# Substitutions in a nanobody against a Hyphomicrobiales head-tail adaptor protein

The target was a head-tail adaptor protein from Hyphomicrobiales: MSGIGALRHRLTHQTPLEVPDGAGGVARSFISVDMLWGAVEEVSTAYGLGEDRPRAARVLRVTVRAPNTIAAGDRLIHAGRVLAVESIIDADGRGRFHRIRCSEEQA

The starting binder was a nanobody (VHH), numbered sequentially along its chain: EVQLVESGGGVVQPGGSLRLSCAASGFTVSDSALYWYRQAAGIERELIASILSSGSPDYVKSVKGRFTISRDNSENTMYLQMNSLRAEDTGLYYCAKLNLRGLYKRLKSLLSAFYWGQGTLVTVSS

Co-folded model of the target and the binder:
């Protein structure tokens, strides 16, 4: 193996769109773009301040094959959980895999 | 040039069926996610069904179990089989292909995020 491990987790890639909210503004909505397989690892749980209240966020590392269209601001759905895409890097230095930093906001 | 042409709309009674087609050119239907949207009078277009490049379909709650999205790669065509039609299904039906460009995506409006067909009208009335 090239050090990526097994890409056995089913992921749904979603991208945001602006839709009218009926009040003269726009709301963010997400649409599914692709289904792909990835490795999912929890890296840490970060505790930070959100607007008006404390929030815990799980930080995850997701590895998927390149090419793909995943970009910061997108979402990955894993077993019903919403993972917000924060950053993407070339995992293997050869453009075959992407390593994606994601966060999951705890309710 | 990406083009999408819808057909198969018509007038049917409640409980009836229609099959819509979306003939694609300028790309291969199996290489892209494709979508059906509908637009009733006075309402913004709404997503009703999608089929990902993998062939995985998804539906909104109001049509799940009644509508089936599919594609025929040899004809480069996507379909929407609509059964058990209701008055609220009346509207203009569009097929759509997501238009993703550049290194990183930006938040895009519904109209600018897709290539659209011209629409095919479905009227459900007694």
């Amino acid at each position: 193996m090239s050090g990526i491990g097994a890409l056995r987790h089913r992921l749904t890639h979603q991208t945001p769109l602006e839709v009218p909210d009926g009040a003269g503004g726009v709301a963010r909505s997400f649409i599914s773009v692709d289904m792909l397989w990835g490795a999912v690892e929890e890296v840490s749980t970060a505790y930070g301040l959100g607007e008006d209240r404390p929030r815990a966020a799980r930080v995850l590392r997701v590895t998927v094959r390149a090419p793909n269209t995943i970009a910061a601001g997108d979402r990955l759905i894993h077993a019903g959980r919403v993972l917000a895409v924060e950053s993407i890097i070339d995992a293997d230095g050869r453009g075959r895999f992407h390593r994606i930093r994601c966060s999951e906001e705890q309710a | 040039e990406v083009q999408l042409v819808e057909s198969g709309g018509g007038v049917v009674q409640p409980g009836g069926s229609l099959r819509l087609s979306c003939a694609a050119s300028g790309f291969t239907v199996s290489d892209s996610a494709l979508y059906w949207y509908r637009q009733a009078a006075g309402i913004e277009r709404e997503l009703i069904a999608s089929i990902l490049s993998s062939g995985s379909p998804d539906y909104v709650k109001s049509v799940k179990g009644r509508f089936t999205i599919s594609r025929d790669n040899s004809e480069n065509t996507m379909y929407l089989q609509m059964n058990s039609l209701r008055a609220e299904d009346t509207g203009l039906y569009y097929c759509a292909k997501l238009n993703l460009r550049g290194l990183y995506k930006r938040l895009k409006s519904l109209l600018s995020a897709f290539y659209w067909g011209q629409g095919t009208l479905v009227t459900v009335s007694s």

All structures and binding effects described here were computed, not measured.

## A to V at position 33 and L to I at position 52

Note on these two binder substitutions: predicted binding went down. In the starting design, the first baseline, binder L52 in CDR2 lay against target S32, V33 and D34, while A33 in CDR1 grazed target V33. The variant could not be placed reliably on the target. Two β-branched side chains may have fitted this strand poorly, but their effects were not separated.

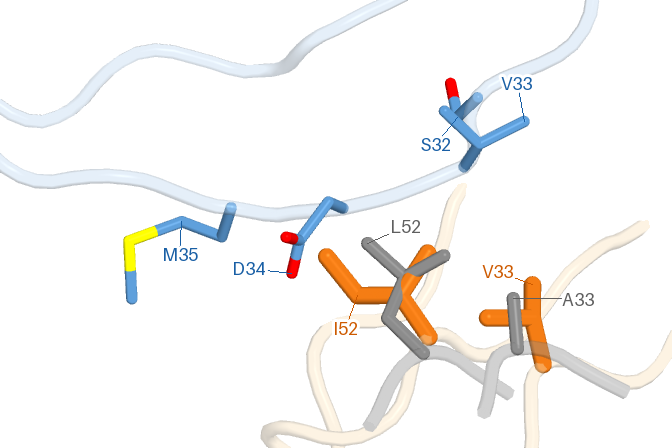
Binder L to I at position 52 and A to V at position 33, with old side chains gray, new ones orange, and target S32, V33, D34 and M35 blue. Only one of the repeated predictions is pictured each time, with dashes for its possible hydrogen bonds; the discussion ignores those that don't recur across predictions.

## L to R at position 52

With L to R at position 52, binding was expected to decrease sharply relative to the baseline. No dependable model of the complex emerged. Leucine had covered target S32 to D34, and a long, charged arginine probably could not reproduce that compact fit, even with an aspartate nearby.

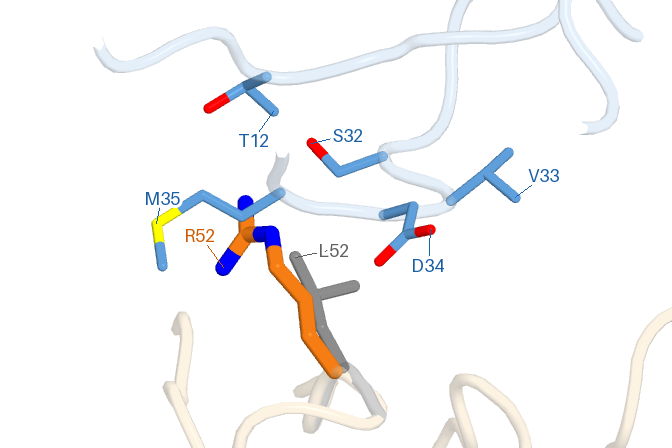
L to R at position 52, overlaid on the earlier pose, near target T12 and S32 to M35.

## D to E at position 58

After D to E at position 58, the binder was predicted to bind tighter. In CDR2, D58 had made no lasting contact, whereas E58 formed a hydrogen bond with target S32. The extra methylene probably brought the same carboxylate within reach of the serine. This variant became the baseline.

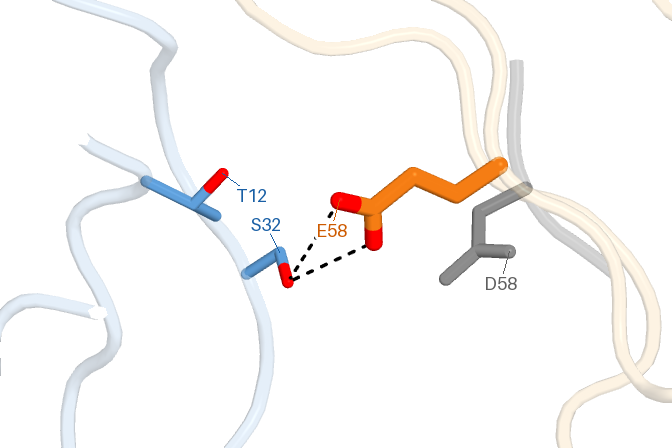
D to E at position 58, with target T12 and S32.

## L to V at position 103, S to K at position 109 and L to F at position 110

This triple CDR3 change was neutral for predicted binding and was not kept. Binder F110 preserved the backbone hydrogen bond to target E18 and added packing against L17, V19 and P20. Binder V103 lost the leucine's light contact with target T15 to L17, and position 109 still only brushed E18. The gain and loss may have cancelled, or neither mattered much.

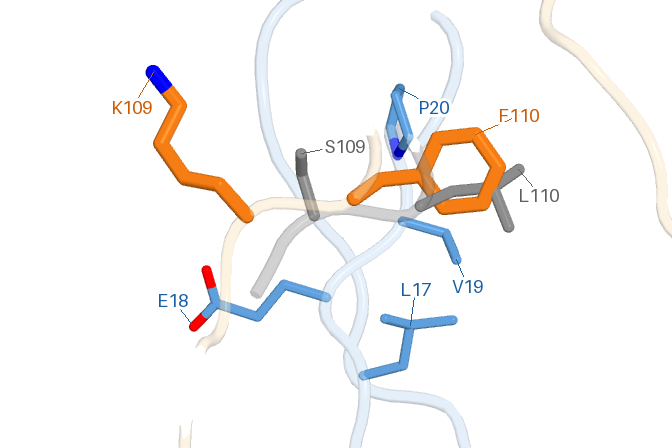
L to F at position 110 and S to K at position 109, with target L17 to P20.

## Y to L at position 104

Note on Y to L at position 104: modelled binding stayed put. The CDR3 tyrosine had skimmed target N68 and T69, while leucine settled against T69. Closer contact with this loop apparently added little, and the baseline kept Y104.

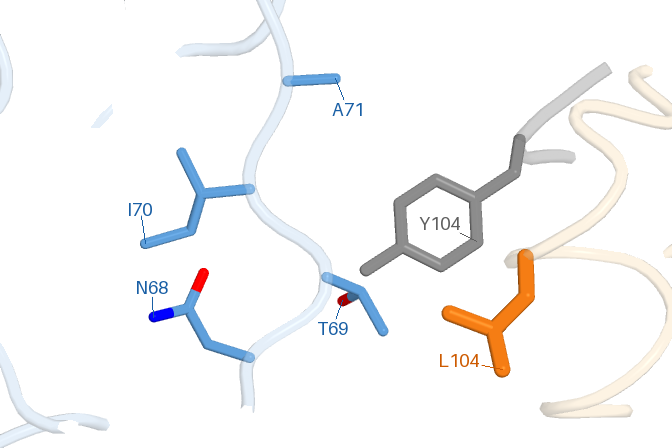
Y to L at position 104, with target N68, T69, I70 and A71.

## A to M at position 33, S to R at position 53 and S to P at position 109

With these three substitutions, binding was expected to decrease relative to the baseline. Binder R53 formed a salt bridge with target D34 but gave up the serine's hydrogen bonds to the backbone of target V33. Binder M33 and P109 touched the same residues as their predecessors. Elsewhere, framework L47 left target I31, and binder A113 met target L17. The lost contacts may have outweighed the new ones, though no single substitution could be blamed.

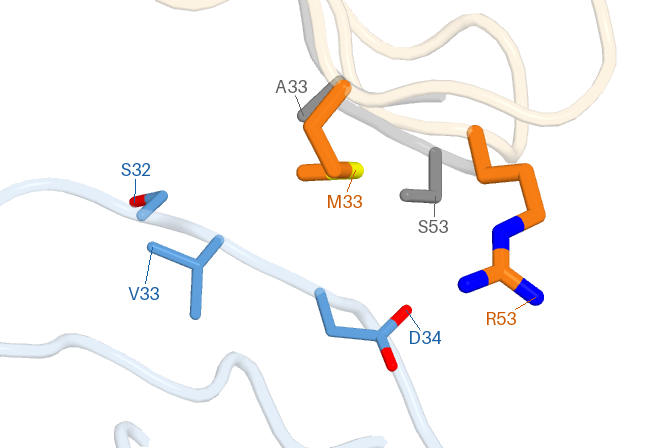
S to R at position 53 and A to M at position 33 near target S32 to D34, with the old binder overlaid on the new pose.

## L to W at position 107 and K to E at position 108

After these two CDR3 substitutions, the binder was predicted to bind tighter, and its pose shifted. Binder L107 had lain along target P16 to E18. Its replacement, W107, rested on L17 and took over the backbone hydrogen bond to E18 from position 108, where E108 only grazed target P20. Binder K105 gained packing with target P16 and a salt bridge with D74 relative to the baseline. The benefit may have come from reseating the loop as a whole. Both substitutions were carried forward.

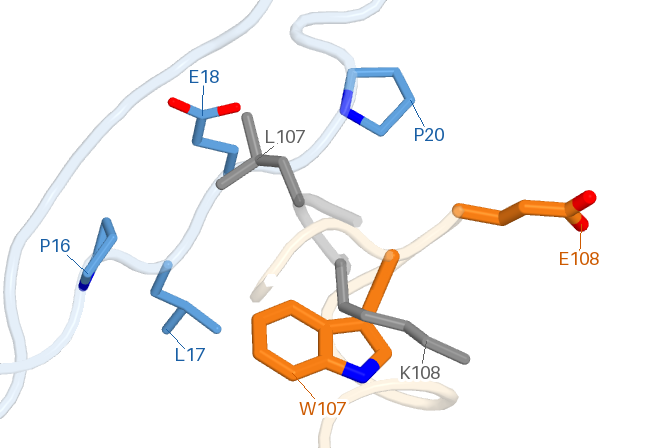
L to W at position 107 and K to E at position 108 near target P16, L17, E18 and P20, with the old binder overlaid on the new pose.

## Y to L at position 104, alongside W107 and E108

On this baseline, the change from Y to L at position 104 was neutral for predicted binding. Neither side chain held a persistent target contact, which plausibly explained the indifference. Tyrosine was retained.

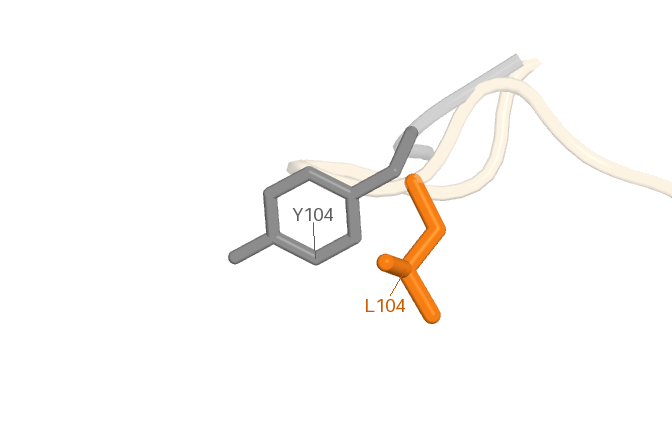
Y to L at position 104, with no target residue close enough to draw.

## E to K at position 108, L to E at position 111 and A to L at position 113

Note on these three CDR3 substitutions: predicted binding went up. The restored K108 lay against target T15 and L17, hydrogen-bonded to T15 and paired with the backbone of E18. Binder L113 packed against target L17, which alanine had scarcely reached, while position 111 stayed out of contact.

The pose moved, bringing binder E44, L98 and L103 onto target P20, V33 and T15, respectively. Binder A33 lost its packing with target V33, and S53 lost its hydrogen bonds there. Fuller coverage of the target's T15 to L17 stretch probably contributed to the gain. All three substitutions entered the baseline.

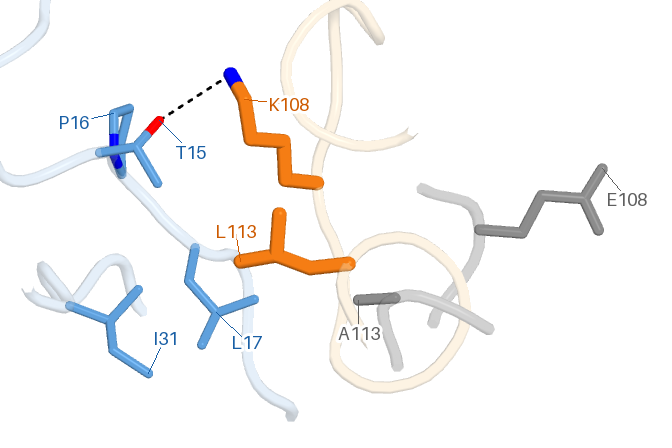
E to K at position 108 and A to L at position 113 near target T15 to L17 and I31, with the old binder overlaid on the new pose.

## L to N at position 52 and L to S at position 113

With both leucines replaced, binding was expected to fall far below the baseline, and no reliable pose was obtained. Binder L52 had covered target S32 to D34, and L113 had covered target L17. Polar replacements presumably weakened packing on two strands at once, in unknown proportions.

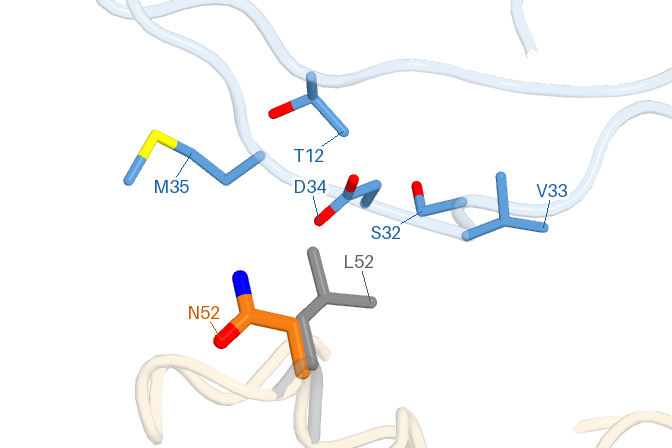
L to N at position 52, overlaid on the earlier pose, near target T12 and S32 to M35.

## W to G at position 107

After W to G at position 107, the binder was predicted to bind as before. Tryptophan had leaned on target E18, which glycine hardly touched. The large ring therefore seemed dispensable in this background, although the baseline kept it.

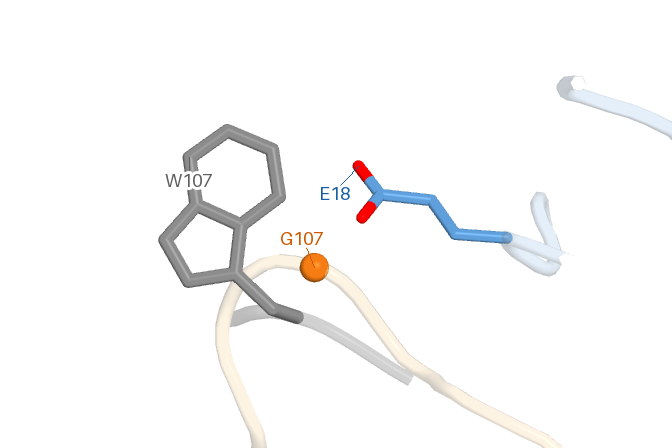
W to G at position 107, with target E18.

## L to S at position 113

The change from L to S at position 113 hurt predicted binding severely. Serine made only glancing contact with target L17. Binder K108 also lost its hold on target T15, and L103 came away from target T69. New contacts from binder A33, S53 and F114 did not compensate. Leucine may thus have supported the seating of CDR3 as well as covering a nonpolar target side chain.

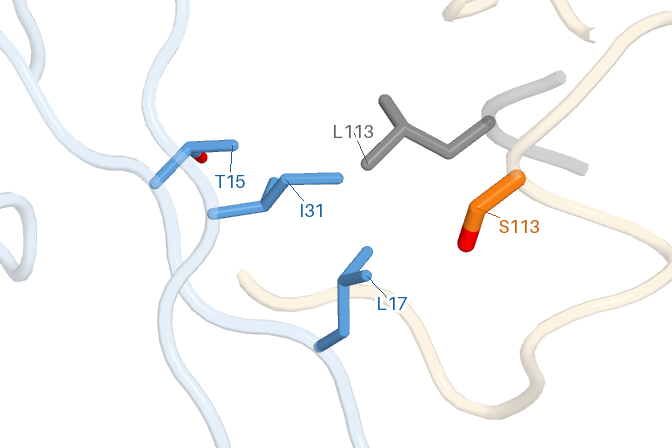
L to S at position 113, with target T15, L17 and I31.

## S to T at position 56

Note on S to T at position 56: computed binding stayed put, and serine was kept. Both residues hydrogen-bonded from CDR2 to target R10, suggesting that either hydroxyl served. Binder A33 gained packing with target V33, while L113 lost its packing with target L17, a hint that this contact alone did not explain the leucine's value.

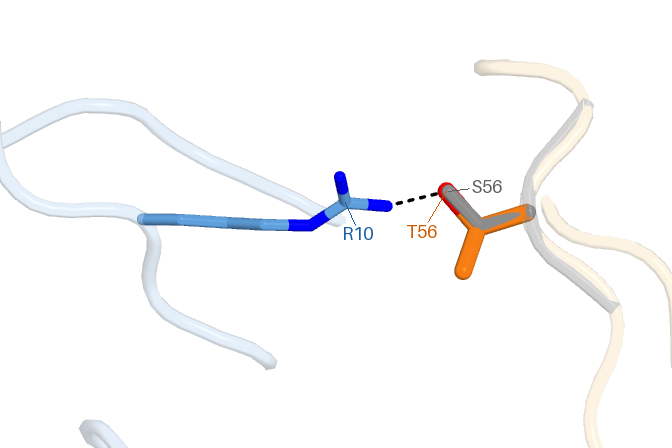
S to T at position 56, with target R10.

## S to A at position 56 and L to V at position 98

With these two smaller side chains, binding was expected to decrease relative to the baseline. Binder A56 lacked the hydroxyl that had engaged target R10, and V98 in CDR3 scarcely reached target V33, where leucine had packed. Either loss could have explained the decline, which came despite new contacts from binder A33 and S53 to target V33 and D34.

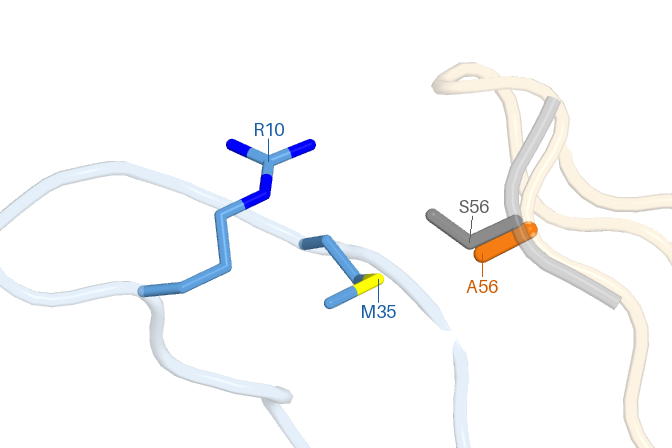
S to A at position 56, with target R10 and M35.

## D to G at position 31, E to D at position 58 and L to R at position 113

After these three substitutions, the binder was predicted to bind more loosely. Binder D58 lost the hydrogen bond to target S32, and R113 traded packing against target L17 for hydrogen bonds to T15 and the P16 backbone. Position 31 in CDR1 had no stable contact in either form.

The pose shifted, and binder S56, L98 and L103 lost contacts while A33 and S53 engaged target V33. The earlier single substitutions suggested that positions 58 and 113 could both have contributed to the decline.

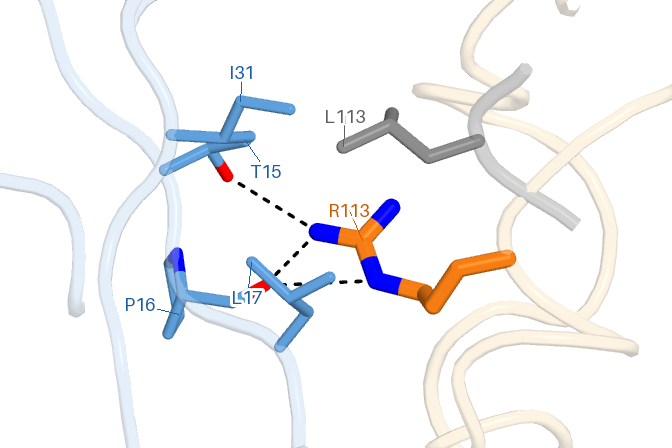
L to R at position 113, with target T15, P16, L17 and I31.

## S to R at position 53, P to T at position 57 and Y to L at position 104

This combined change helped predicted binding and became the baseline. Binder R53 formed a salt bridge with target D34, which serine had only brushed. Binder L104 rested on target T69, and position 57 remained out of contact. In CDR3, R106 gained a hydrogen bond to target T15 and packing with A71, while K108 released T15 and L17.

Unlike in the earlier R53 variant, serine here had no hydrogen bonds to target V33 to forfeit, which may have made the exchange less costly. The gain could not be assigned to one substitution.

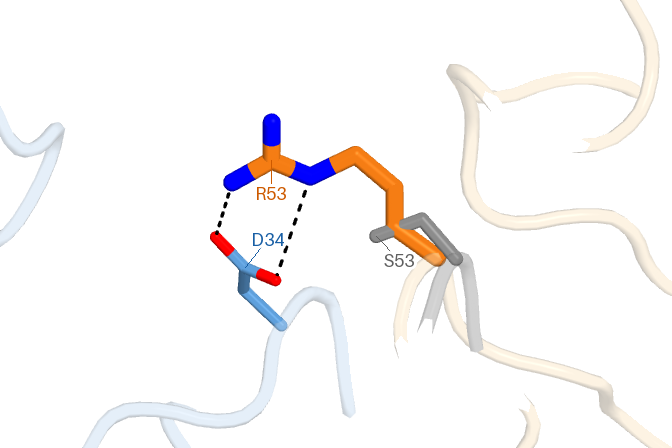
S to R at position 53, with target D34.

## S to D at position 54

With S to D at position 54, binding was expected to stay level with the baseline. The CDR2 aspartate maintained contact with target M35 and added a salt bridge to R10. The cost of stripping water from the charges may have offset their attraction. The substitution was not adopted.

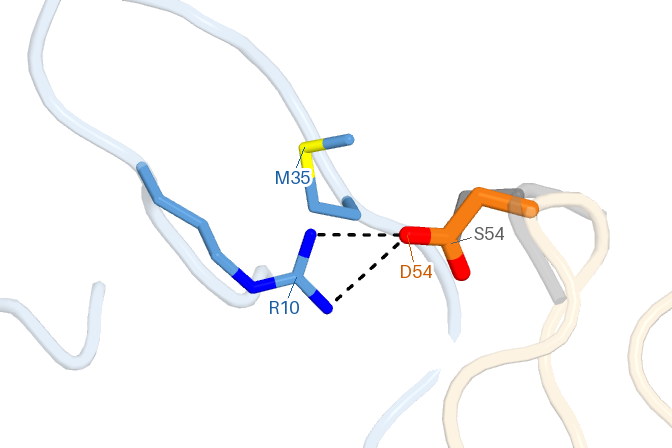
S to D at position 54, with target R10 and M35.

## R to S at position 53, G to A at position 102 and W to L at position 107

After these three substitutions, the binder was predicted to bind much as before, and the baseline stood. Binder S53 gave up the salt bridge to target D34, while positions 102 and 107 had no lasting contact before or after. Unless those two changes compensated indirectly, the bridge probably contributed little.

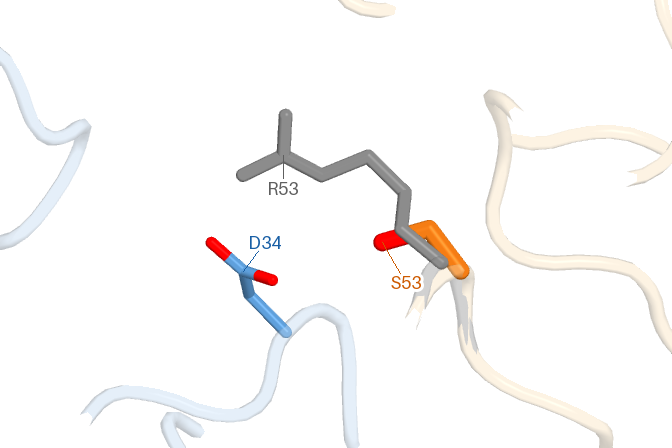
R to S at position 53, with target D34.

## R to F at position 53, S to W at position 54 and L to K at position 103

This triple change hurt predicted binding greatly. Binder F53 lost the salt bridge to target D34, while W54 lay against target M35 and hydrogen-bonded to its backbone. Binder L103 had spanned target T15, V33 and T69. Of these, K103 kept only T69, adding a hydrogen bond to its backbone and a salt bridge to target D74.

Binder L52, L104 and R106 each lost a contact, although L113 regained target L17. Aromatic bulk in CDR2, or a charge in place of the bridging leucine, may have disturbed the surrounding fit.

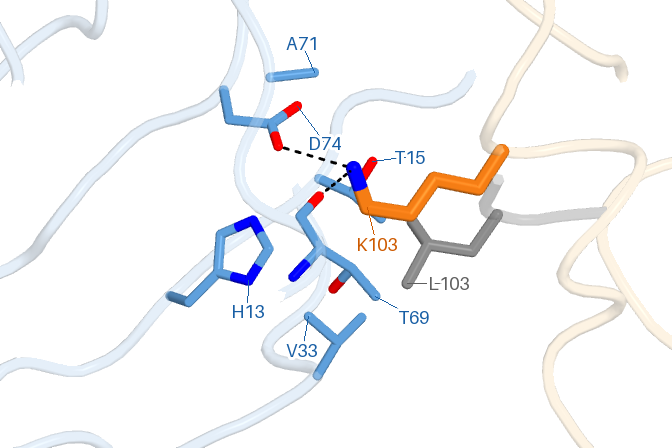
L to K at position 103, with target H13, T15, V33, T69, A71 and D74.

## The final design

The best design overall came from the variant that introduced R53, T57 and L104 together: EVQLVESGGGVVQPGGSLRLSCAASGFTVSDSALYWYRQAAGIERELIASILRSGSTEYVKSVKGRFTISRDNSENTMYLQMNSLRAEDTGLYYCAKLNLRGLLKRWKSLESLFYWGQGTLVTVSS

It also carried E58, W107, E111 and L113 from earlier baselines, with position 108 back at its original lysine. Its predicted binding was far better than that of the starting design, and its interface was modelled with confidence.

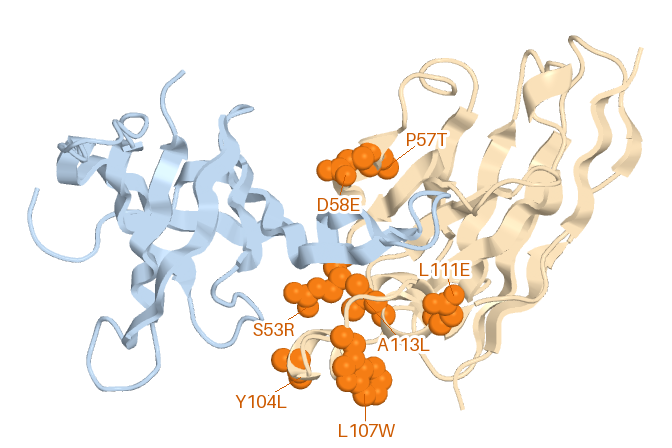
The whole final complex, with the target pale blue, the binder pale orange and side chains that differ from the start as orange spheres.

## What the predictions favored against this target

The predictions favored nonpolar coverage of two target strands. Along target I31 to D34, this came from binder A33, Y35, L47, L52, L98, L103 and F114. Leucine was preferred at position 52, where every variant with a replacement lacked a reliable pose. Along target T15 to P20, binder L103 covered T15, L110 and F114 covered L17, and E44 met P20, while K108 paired with the backbone of target E18. Leucine at binder position 113 was strongly preferred to serine, although its contact with L17 came and went between models.

Around this core, the predictions favored polar side chains with sufficient reach, most clearly glutamate over aspartate at binder position 58, opposite target S32. Serine or threonine at position 56 suited target R10. Binder R53 and R106 paired with target D34 and D74, but extra salt bridges did not reliably improve predicted binding. Positions 104 and 107 tolerated different side chains.

The clearest substitutions to avoid were arginine at binder position 52 and serine at 113. Shortening positions 56 and 98 together was also disfavored, as was combining aromatic residues at 53 and 54 with lysine at 103.